The target is an ABM domain-containing protein from Actinomycetota.

Target sequence: MLIIAGTLRIEKPATEEVLEACRKMMKATHEESGCIDYVFSVDPIDPTVIHVYERWENDESLQAHFSAPHMEPFRSSMASWGVYDQDILKFQIGSTDKLR

Starting nanobody, numbered sequentially along the chain: EVQLVESGGGLVQAGGSLRLFCAASGFTVSSAVMAWLRQAPGKRREWVAYIASSGEKVYADSVRDRFTISRDNAKNTVSLQMNSLKPEDTAIYFCAANLEPDSYLLFSENSYTHWGQGTQVTVSS

The two are predicted to dock like this:
């Protein structure tokens, strides 16, 4: 199991167009085999920060995601967001326990 | 040893065209994400365009429809055709590479691990 997590920083506060692109990408990606979670969230304090959280069953599912047909339209949208920084990490998960 | 060497920069009048080249050694350009970034005086280095290993090309809004990124696998080079140049395109242009082809967020300088020295482009009005 893998977690992809971190932040994107954009030049201007996230617009409705940015949010709509995120919703479309999340909806399409949730239908992919091996997708457990796929979330983009605008930071509630700083609207120029977008948090990324993904959970994938395995590396194969993540690799298939990079080739998904909804990726190209999403990348084209992101090219217009003014992304100037990213800090995204991939975590290999050995064990998972429910906190509560 | 990985090296990227840019060429083709210079002075051009507004409305003109220029073609930049990036010669790569130590890796195959078709196996990497190749990009152009630029830095205007007093600005942060900004992403301009990339070409993924798949051949997918993506452009910043400010250059879409004016610039074309291309790859020549036989010469192991990447080029940037720049048309309809504006004074605001004046910058040092850098060739950059990410050798991990499964990266998906490619829109900032910290997305790239290898860099050329840069080539100056100056657009006069």
């Amino acid at each position: 199991m893998l977690i992809i997590a971190g932040t994107l920083r954009i030049e201007k506060p996230a617009t409705e167009e940015v949010l709509e692109a995120c919703r479309k990408m999340m909806k399409a990606t949730h239908e992919e085999s091996g997708c457990i979670d796929y979330v983009f969230s605008v930071d509630p304090i700083d609207p120029t920060v977008i948090h990324v959280y993904e959970r994938w069953e395995n590396d194969e599912s993540l690799q298939a995601h990079f080739s998904a047909p909804h990726m190209e339209p999403f990348r084209s949208s992101m090219a217009s967001w003014g992304v100037y920084d990213q800090d995204i990490l991939k975590f290999q998960i050995g064990s998972t326990d429910k906190l509560r | 040893e990985v090296q990227l060497v840019e060429s083709g920069g210079g002075l051009v009048q507004a409305g003109g065209s220029l073609r930049l080249f990036c010669a790569a050694s130590g890796f195959t350009v078709s196996s990497a994400v190749m990009a152009w970034l630029r830095q205007a005086p007093g600005k942060r280095r900004e992403w301009v365009a990339y070409i993924a290993s798949s051949g997918e090309k993506v452009y910043a809004d400010s250059v879409r429809d004016r610039f074309t990124i291309s790859r020549d696998n036989a010469k192991n080079t990447v080029s940037l055709q720049m048309n309809s140049l504006k004074p605001e395109d004046t910058a040092i242009y850098f060739c950059a590479a990410n050798l991990e082809p499964d990266s998906y967020l490619l829109f900032s300088e910290n997305s790239y691990t290898h860099w050329g020295q840069g080539t100056q482009v100056t657009v006069s009005s």

All structures and outcomes here are computed rather than measured, with each effect drawn from a comparison of predicted interfaces.

The first candidate, V58K in CDR2, is predicted to bind far more weakly than the starting design, which remains the incumbent. The valine only grazes the target's R75 and A79, and the lysine version cannot be placed with confidence. A positive charge so near that arginine is a plausible cause.

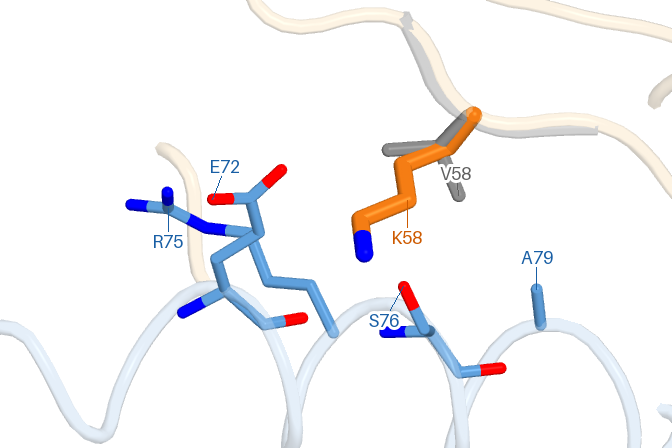
V58K laid onto the earlier pose, with the old side chain gray, the new one orange and target residues E72, R75, S76 and A79 blue. Only one of the repeated predictions is pictured each time, with dashes for its possible hydrogen bonds; only those that persist from model to model count as bonds in the text.

E56N/S108I, changing CDR2 and CDR3 together, is also predicted to bind much more weakly. Binder E56 forms a salt bridge with target R75, while binder S108 rests against target Y84 and D85. No reliable pose emerges, and the lost charge cannot be separated from the added bulk.

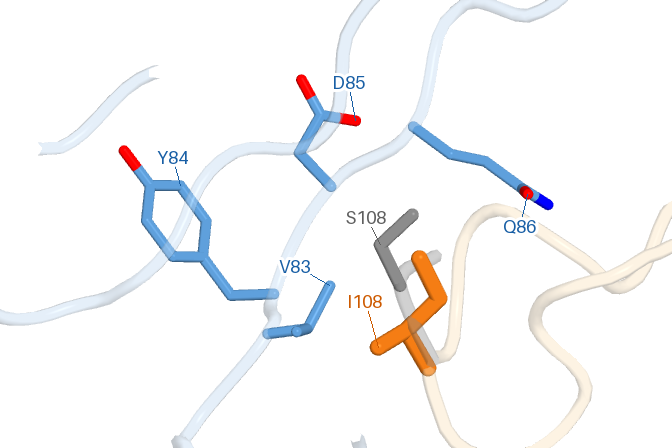
The S108I swap beside target V83, Y84, D85 and Q86.

N110S in CDR3 leaves predicted binding about the same and is not kept. Serine reproduces the asparagine's hydrogen bonds to target D85 and the backbone of Q86, so a shorter polar group seems adequate. Elsewhere, binder Y104 loses contact with target M71.

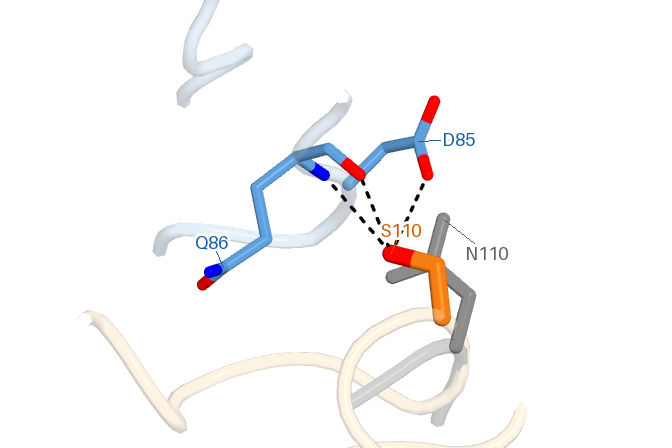
N110S with target D85 and Q86.

With E56H alone, the nanobody is predicted to bind far more weakly. The glutamate sits near a like charge, target E72, but also pairs with target R75, which histidine cannot do by charge. The new pose is uncertain, though the result suggests that the salt bridge outweighs the repulsion.

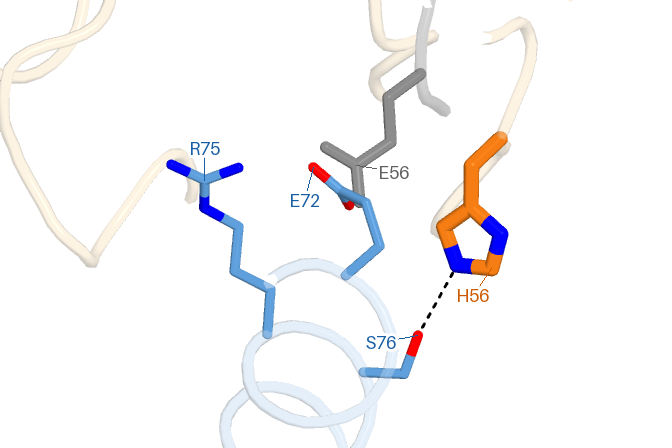
E56H near target E72, R75 and S76.

The CDR3 pair S108A/S111G is predicted to bind more tightly and becomes the incumbent. Alanine keeps the serine's contacts with target Y84 and D85 and adds Q86, while glycine gives up the hydrogen bond from position 111 to that glutamine. Binder E56 also comes against target E72. A methyl may suit this target strand better than a hydroxyl, but this candidate cannot separate the two swaps.

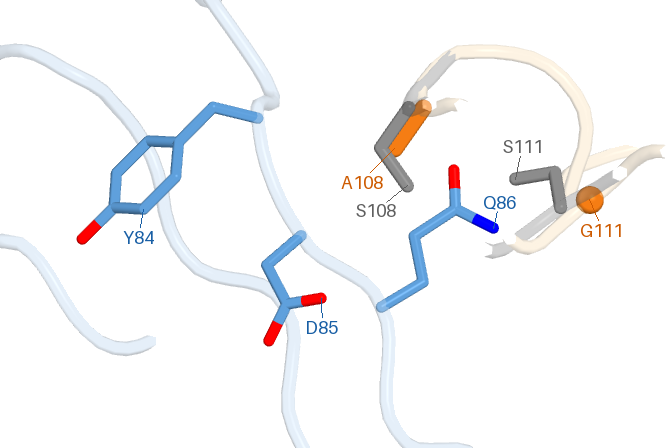
S108A/S111G alongside target Y84, D85 and Q86.

On that background, N110L is predicted to bind much more weakly. Leucine's side chain cannot make the asparagine's hydrogen bonds to target D85 and the Q86 backbone, and no trustworthy pose results. Since serine was tolerated, polarity appears to be what this position needs.

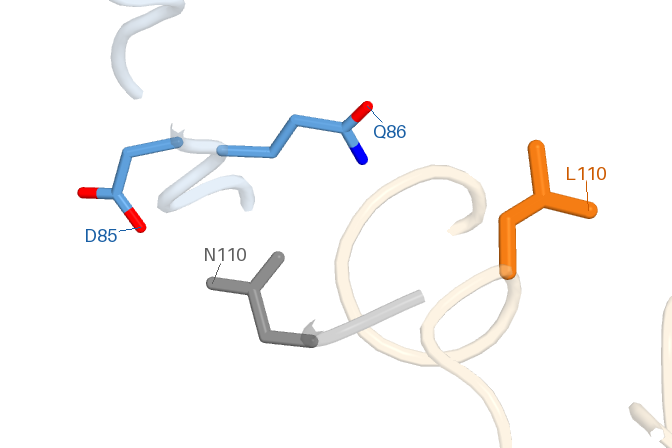
N110L laid onto the earlier pose, with target D85 and Q86.

Back in CDR2, V58L is predicted to bind more tightly and is carried forward. Where valine scarcely reached, leucine lies against R75, S76 and A79 on a target helix, although binder D102 and Y104 lose contact with target F66 and M71, respectively. Extra reach without lysine's charge is the likely advantage.

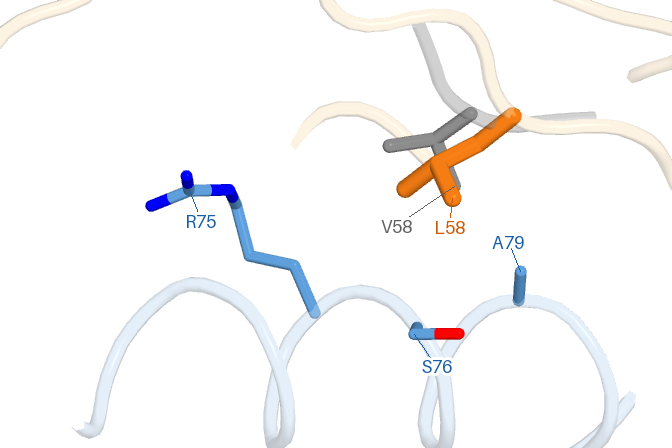
V58L beside target R75, S76 and A79.

The A108I candidate is predicted to bind far more weakly than the new incumbent. Alanine here nestles against target V83, Y84 and D85, whereas isoleucine meets Y84, D85 and Q86. Binder Y104 gains a hydrogen bond to target Y38, but binder D61 and L105 part from target S80 and I88, respectively. The branched side chain may be wedging the surfaces apart.

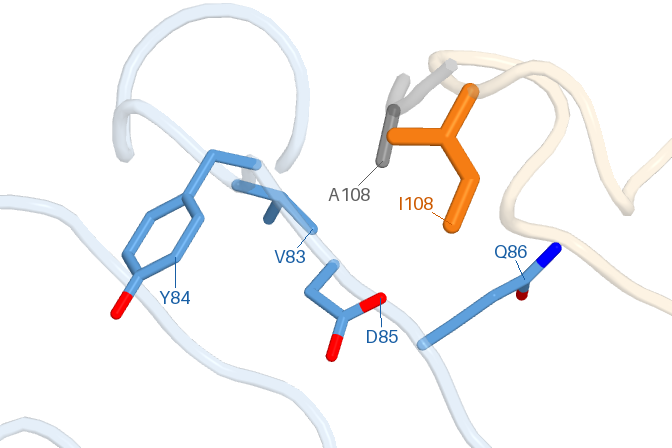
A108I with target V83, Y84, D85 and Q86.

Swapping in lysine with S103K, in CDR3, makes little difference to predicted binding, so the incumbent stands. Serine brushes target F66, and lysine finds no lasting partner. Other contacts reshuffle and may offset each other: binder F107 and A108 gain backbone hydrogen bonds to target Q86, while binder L58, L105 and F107 each give up some packing.

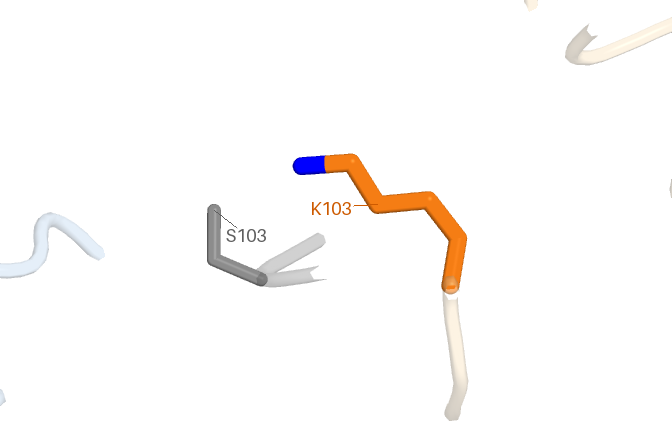
S103K with the old binder laid onto the new pose and no target residue close enough to draw.

A108H is predicted to bind much more weakly. Histidine retains alanine's contacts with target V83 and Y84 but not D85, and the nanobody shifts. New contacts form along binder residues 102 to 104, but framework residues R44 and D61 lose their packing and binder L105 loses its backbone hydrogen bond to target Q86. Again, the site seems short of room.

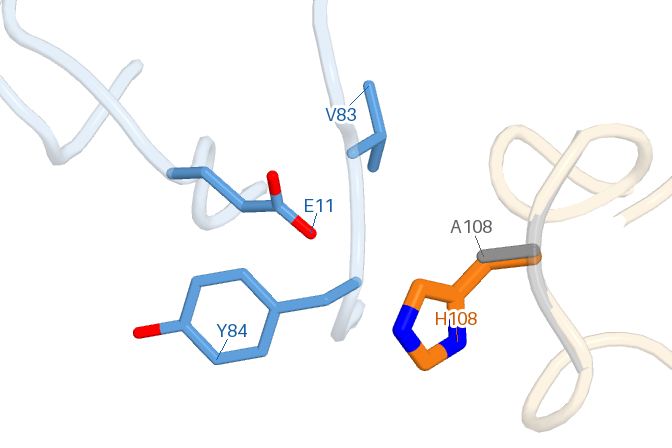
A108H with the old binder laid onto the new pose, showing target E11, V83 and Y84.

The reversion G111S is predicted to bind about as tightly as the incumbent, so glycine stays. Serine turns a glancing contact with target Q86 back into a hydrogen bond, and binder Y104 regains target M71. Because undoing this half of S108A/S111G changes so little, the earlier gain probably came from the alanine.

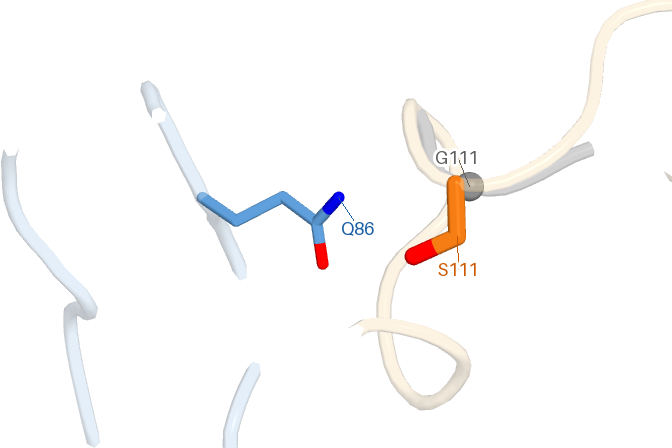
G111S next to target Q86.

Enlarging a CDR3 aromatic with F107W gives a candidate predicted to bind far more weakly. Phenylalanine sits among target R75, M78, A79 and V83, spanning the helix and the following loop. Tryptophan keeps all but A79. That modest change hardly explains so large a drop, though the bigger ring may fit this mostly nonpolar patch poorly.

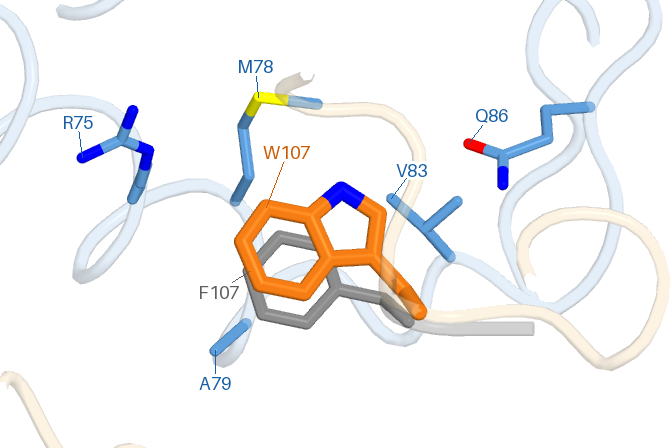
F107W among target R75, M78, A79, V83 and Q86.

L105G, which removes a CDR3 side chain, is predicted to bind more tightly and takes over as incumbent. Leucine's packing against target L8, Q86 and I88 disappears, but the backbone hydrogen bond to Q86 survives, and binder F107 and A108 gain their own to the same residue. Glycine's small size and flexibility may let the loop settle against the strand, repaying the lost hydrophobic contact.

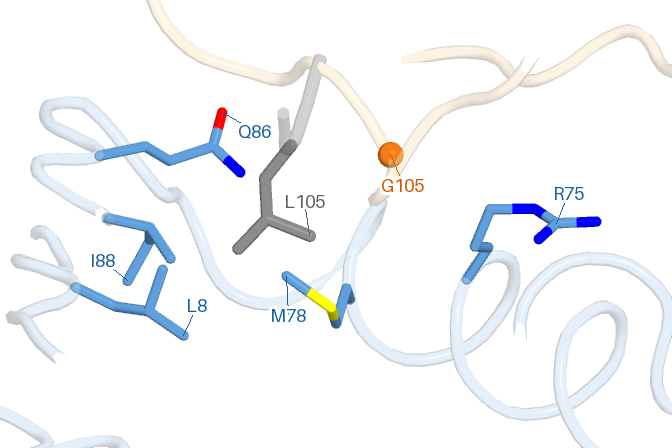
L105G with target L8, R75, M78, Q86 and I88.

Predicted binding is essentially unchanged by S103M, which is not retained. Methionine leans on target F66, where serine only skimmed F66, M71 and R75. Taken with the lysine result, this suggests that the side chain at 103 contributes little.

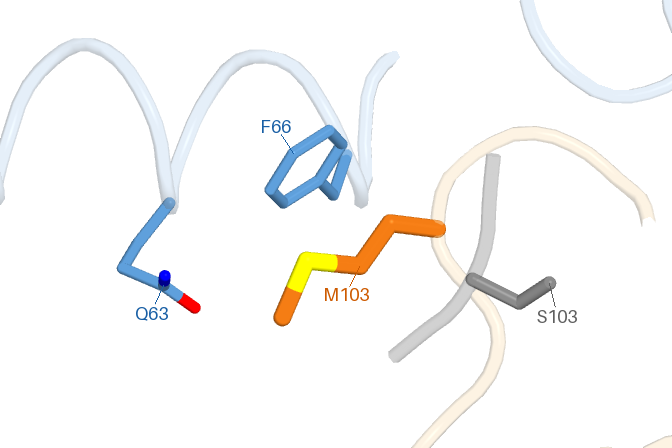
S103M near target Q63 and F66.

With A108M, the nanobody is predicted to bind much more weakly. Methionine touches the whole target stretch from V83 to Q86, yet the backbone hydrogen bonds from binder positions 107 and 108 to Q86 are lost. Binder F107 also leaves target V83, and binder D61 leaves target S80. Branched, aromatic and flexible replacements for alanine have now fared alike, pointing to size as the problem.

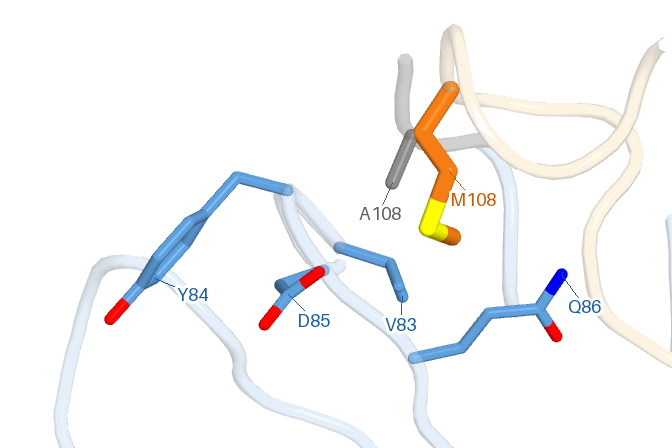
A108M beside target V83, Y84, D85 and Q86.

The CDR2 swap K57I is predicted to bind much like the incumbent and is left behind. Neither lysine nor isoleucine makes a consistent contact with the target, which probably explains the indifference, even though both neighbours in the chain reach the helix.

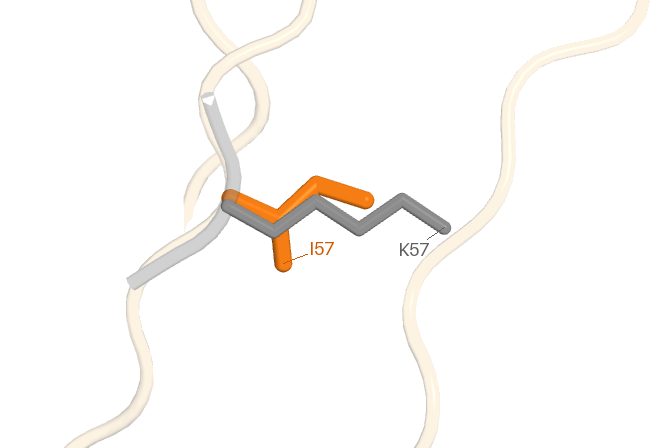
K57I, with no target residue near enough to be drawn.

L106N in CDR3 is predicted to bind far more weakly. Leucine only grazes target Q86 and asparagine has no stable contact, so direct interactions explain little. The pose moves, however: binder Y104 loses target F66, and binder F107 loses both target V83 and its backbone hydrogen bond to Q86. The leucine may help hold the loop in shape.

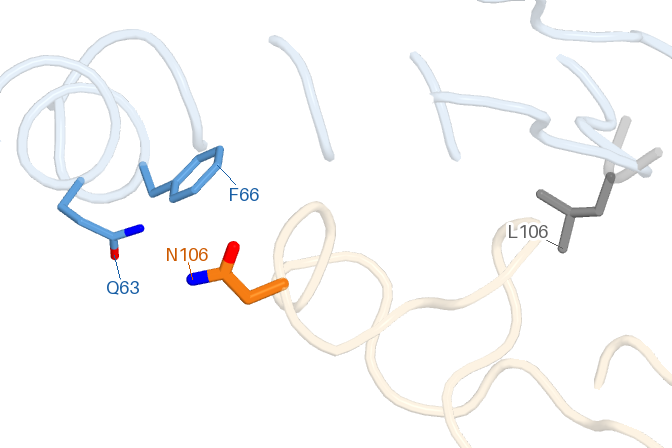
L106N with the old binder laid onto the new pose, showing target Q63 and F66.

G111A brings no appreciable change in predicted binding, and the incumbent holds. Alanine just reaches target Q86, where glycine had no regular contact. Binder D61 gains a hydrogen bond to target S80 and binder A108 gains packing against Q86, without evident benefit.

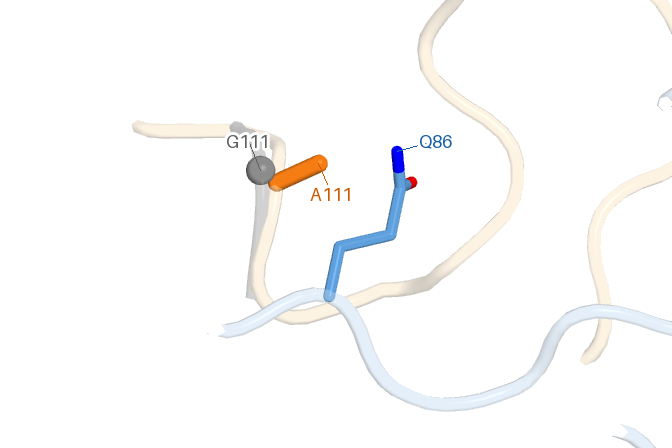
G111A next to target Q86.

The best design overall is V58L/L105G/S108A/S111G, which has a confidently modelled interface and is predicted to bind far more tightly than the starting nanobody.

Final sequence: EVQLVESGGGLVQAGGSLRLFCAASGFTVSSAVMAWLRQAPGKRREWVAYIASSGEKLYADSVRDRFTISRDNAKNTVSLQMNSLKPEDTAIYFCAANLEPDSYGLFAENGYTHWGQGTQVTVSS

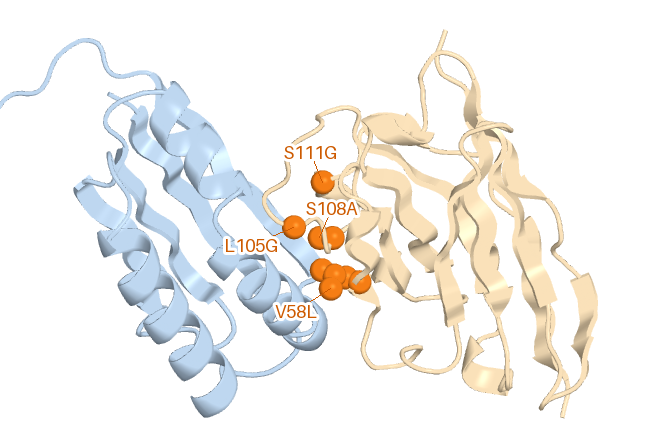
The whole final complex, with the target pale blue, the binder pale orange and the side chains that differ from the start as orange spheres.

The predictions favor a binder that covers the target helix around R75 to S80 while laying CDR3 closely along the Y84 to Q86 strand. On the helix, they favor an acidic residue at binder position 56 to pair with R75, an uncharged leucine at 58, and phenylalanine at 107 against target R75, M78, A79 and nearby V83. The framework adds a salt bridge from R44 to target E11, with W47 against target A79 and D61 against target S80, while CDR3's D102 and Y104 cover target F66. Those supporting positions were never varied, so their preferences are unknown.

Along the strand, close backbone approach appears to matter more than side-chain bulk. Glycine at binder position 105 and alanine at 108 go with backbone hydrogen bonds from 105, 107 and 108 to target Q86. Position 110 is best served by a small hydrogen-bonding residue such as asparagine or serine, and binder L106 is worth keeping despite its slight contact. Positions 57, 103 and 111 tolerate the swaps tried. The changes to avoid, by these predictions, are lysine at 58, loss of the acid at 56, asparagine at 106, tryptophan at 107, anything bulky at 108 and a hydrophobic residue such as leucine at 110.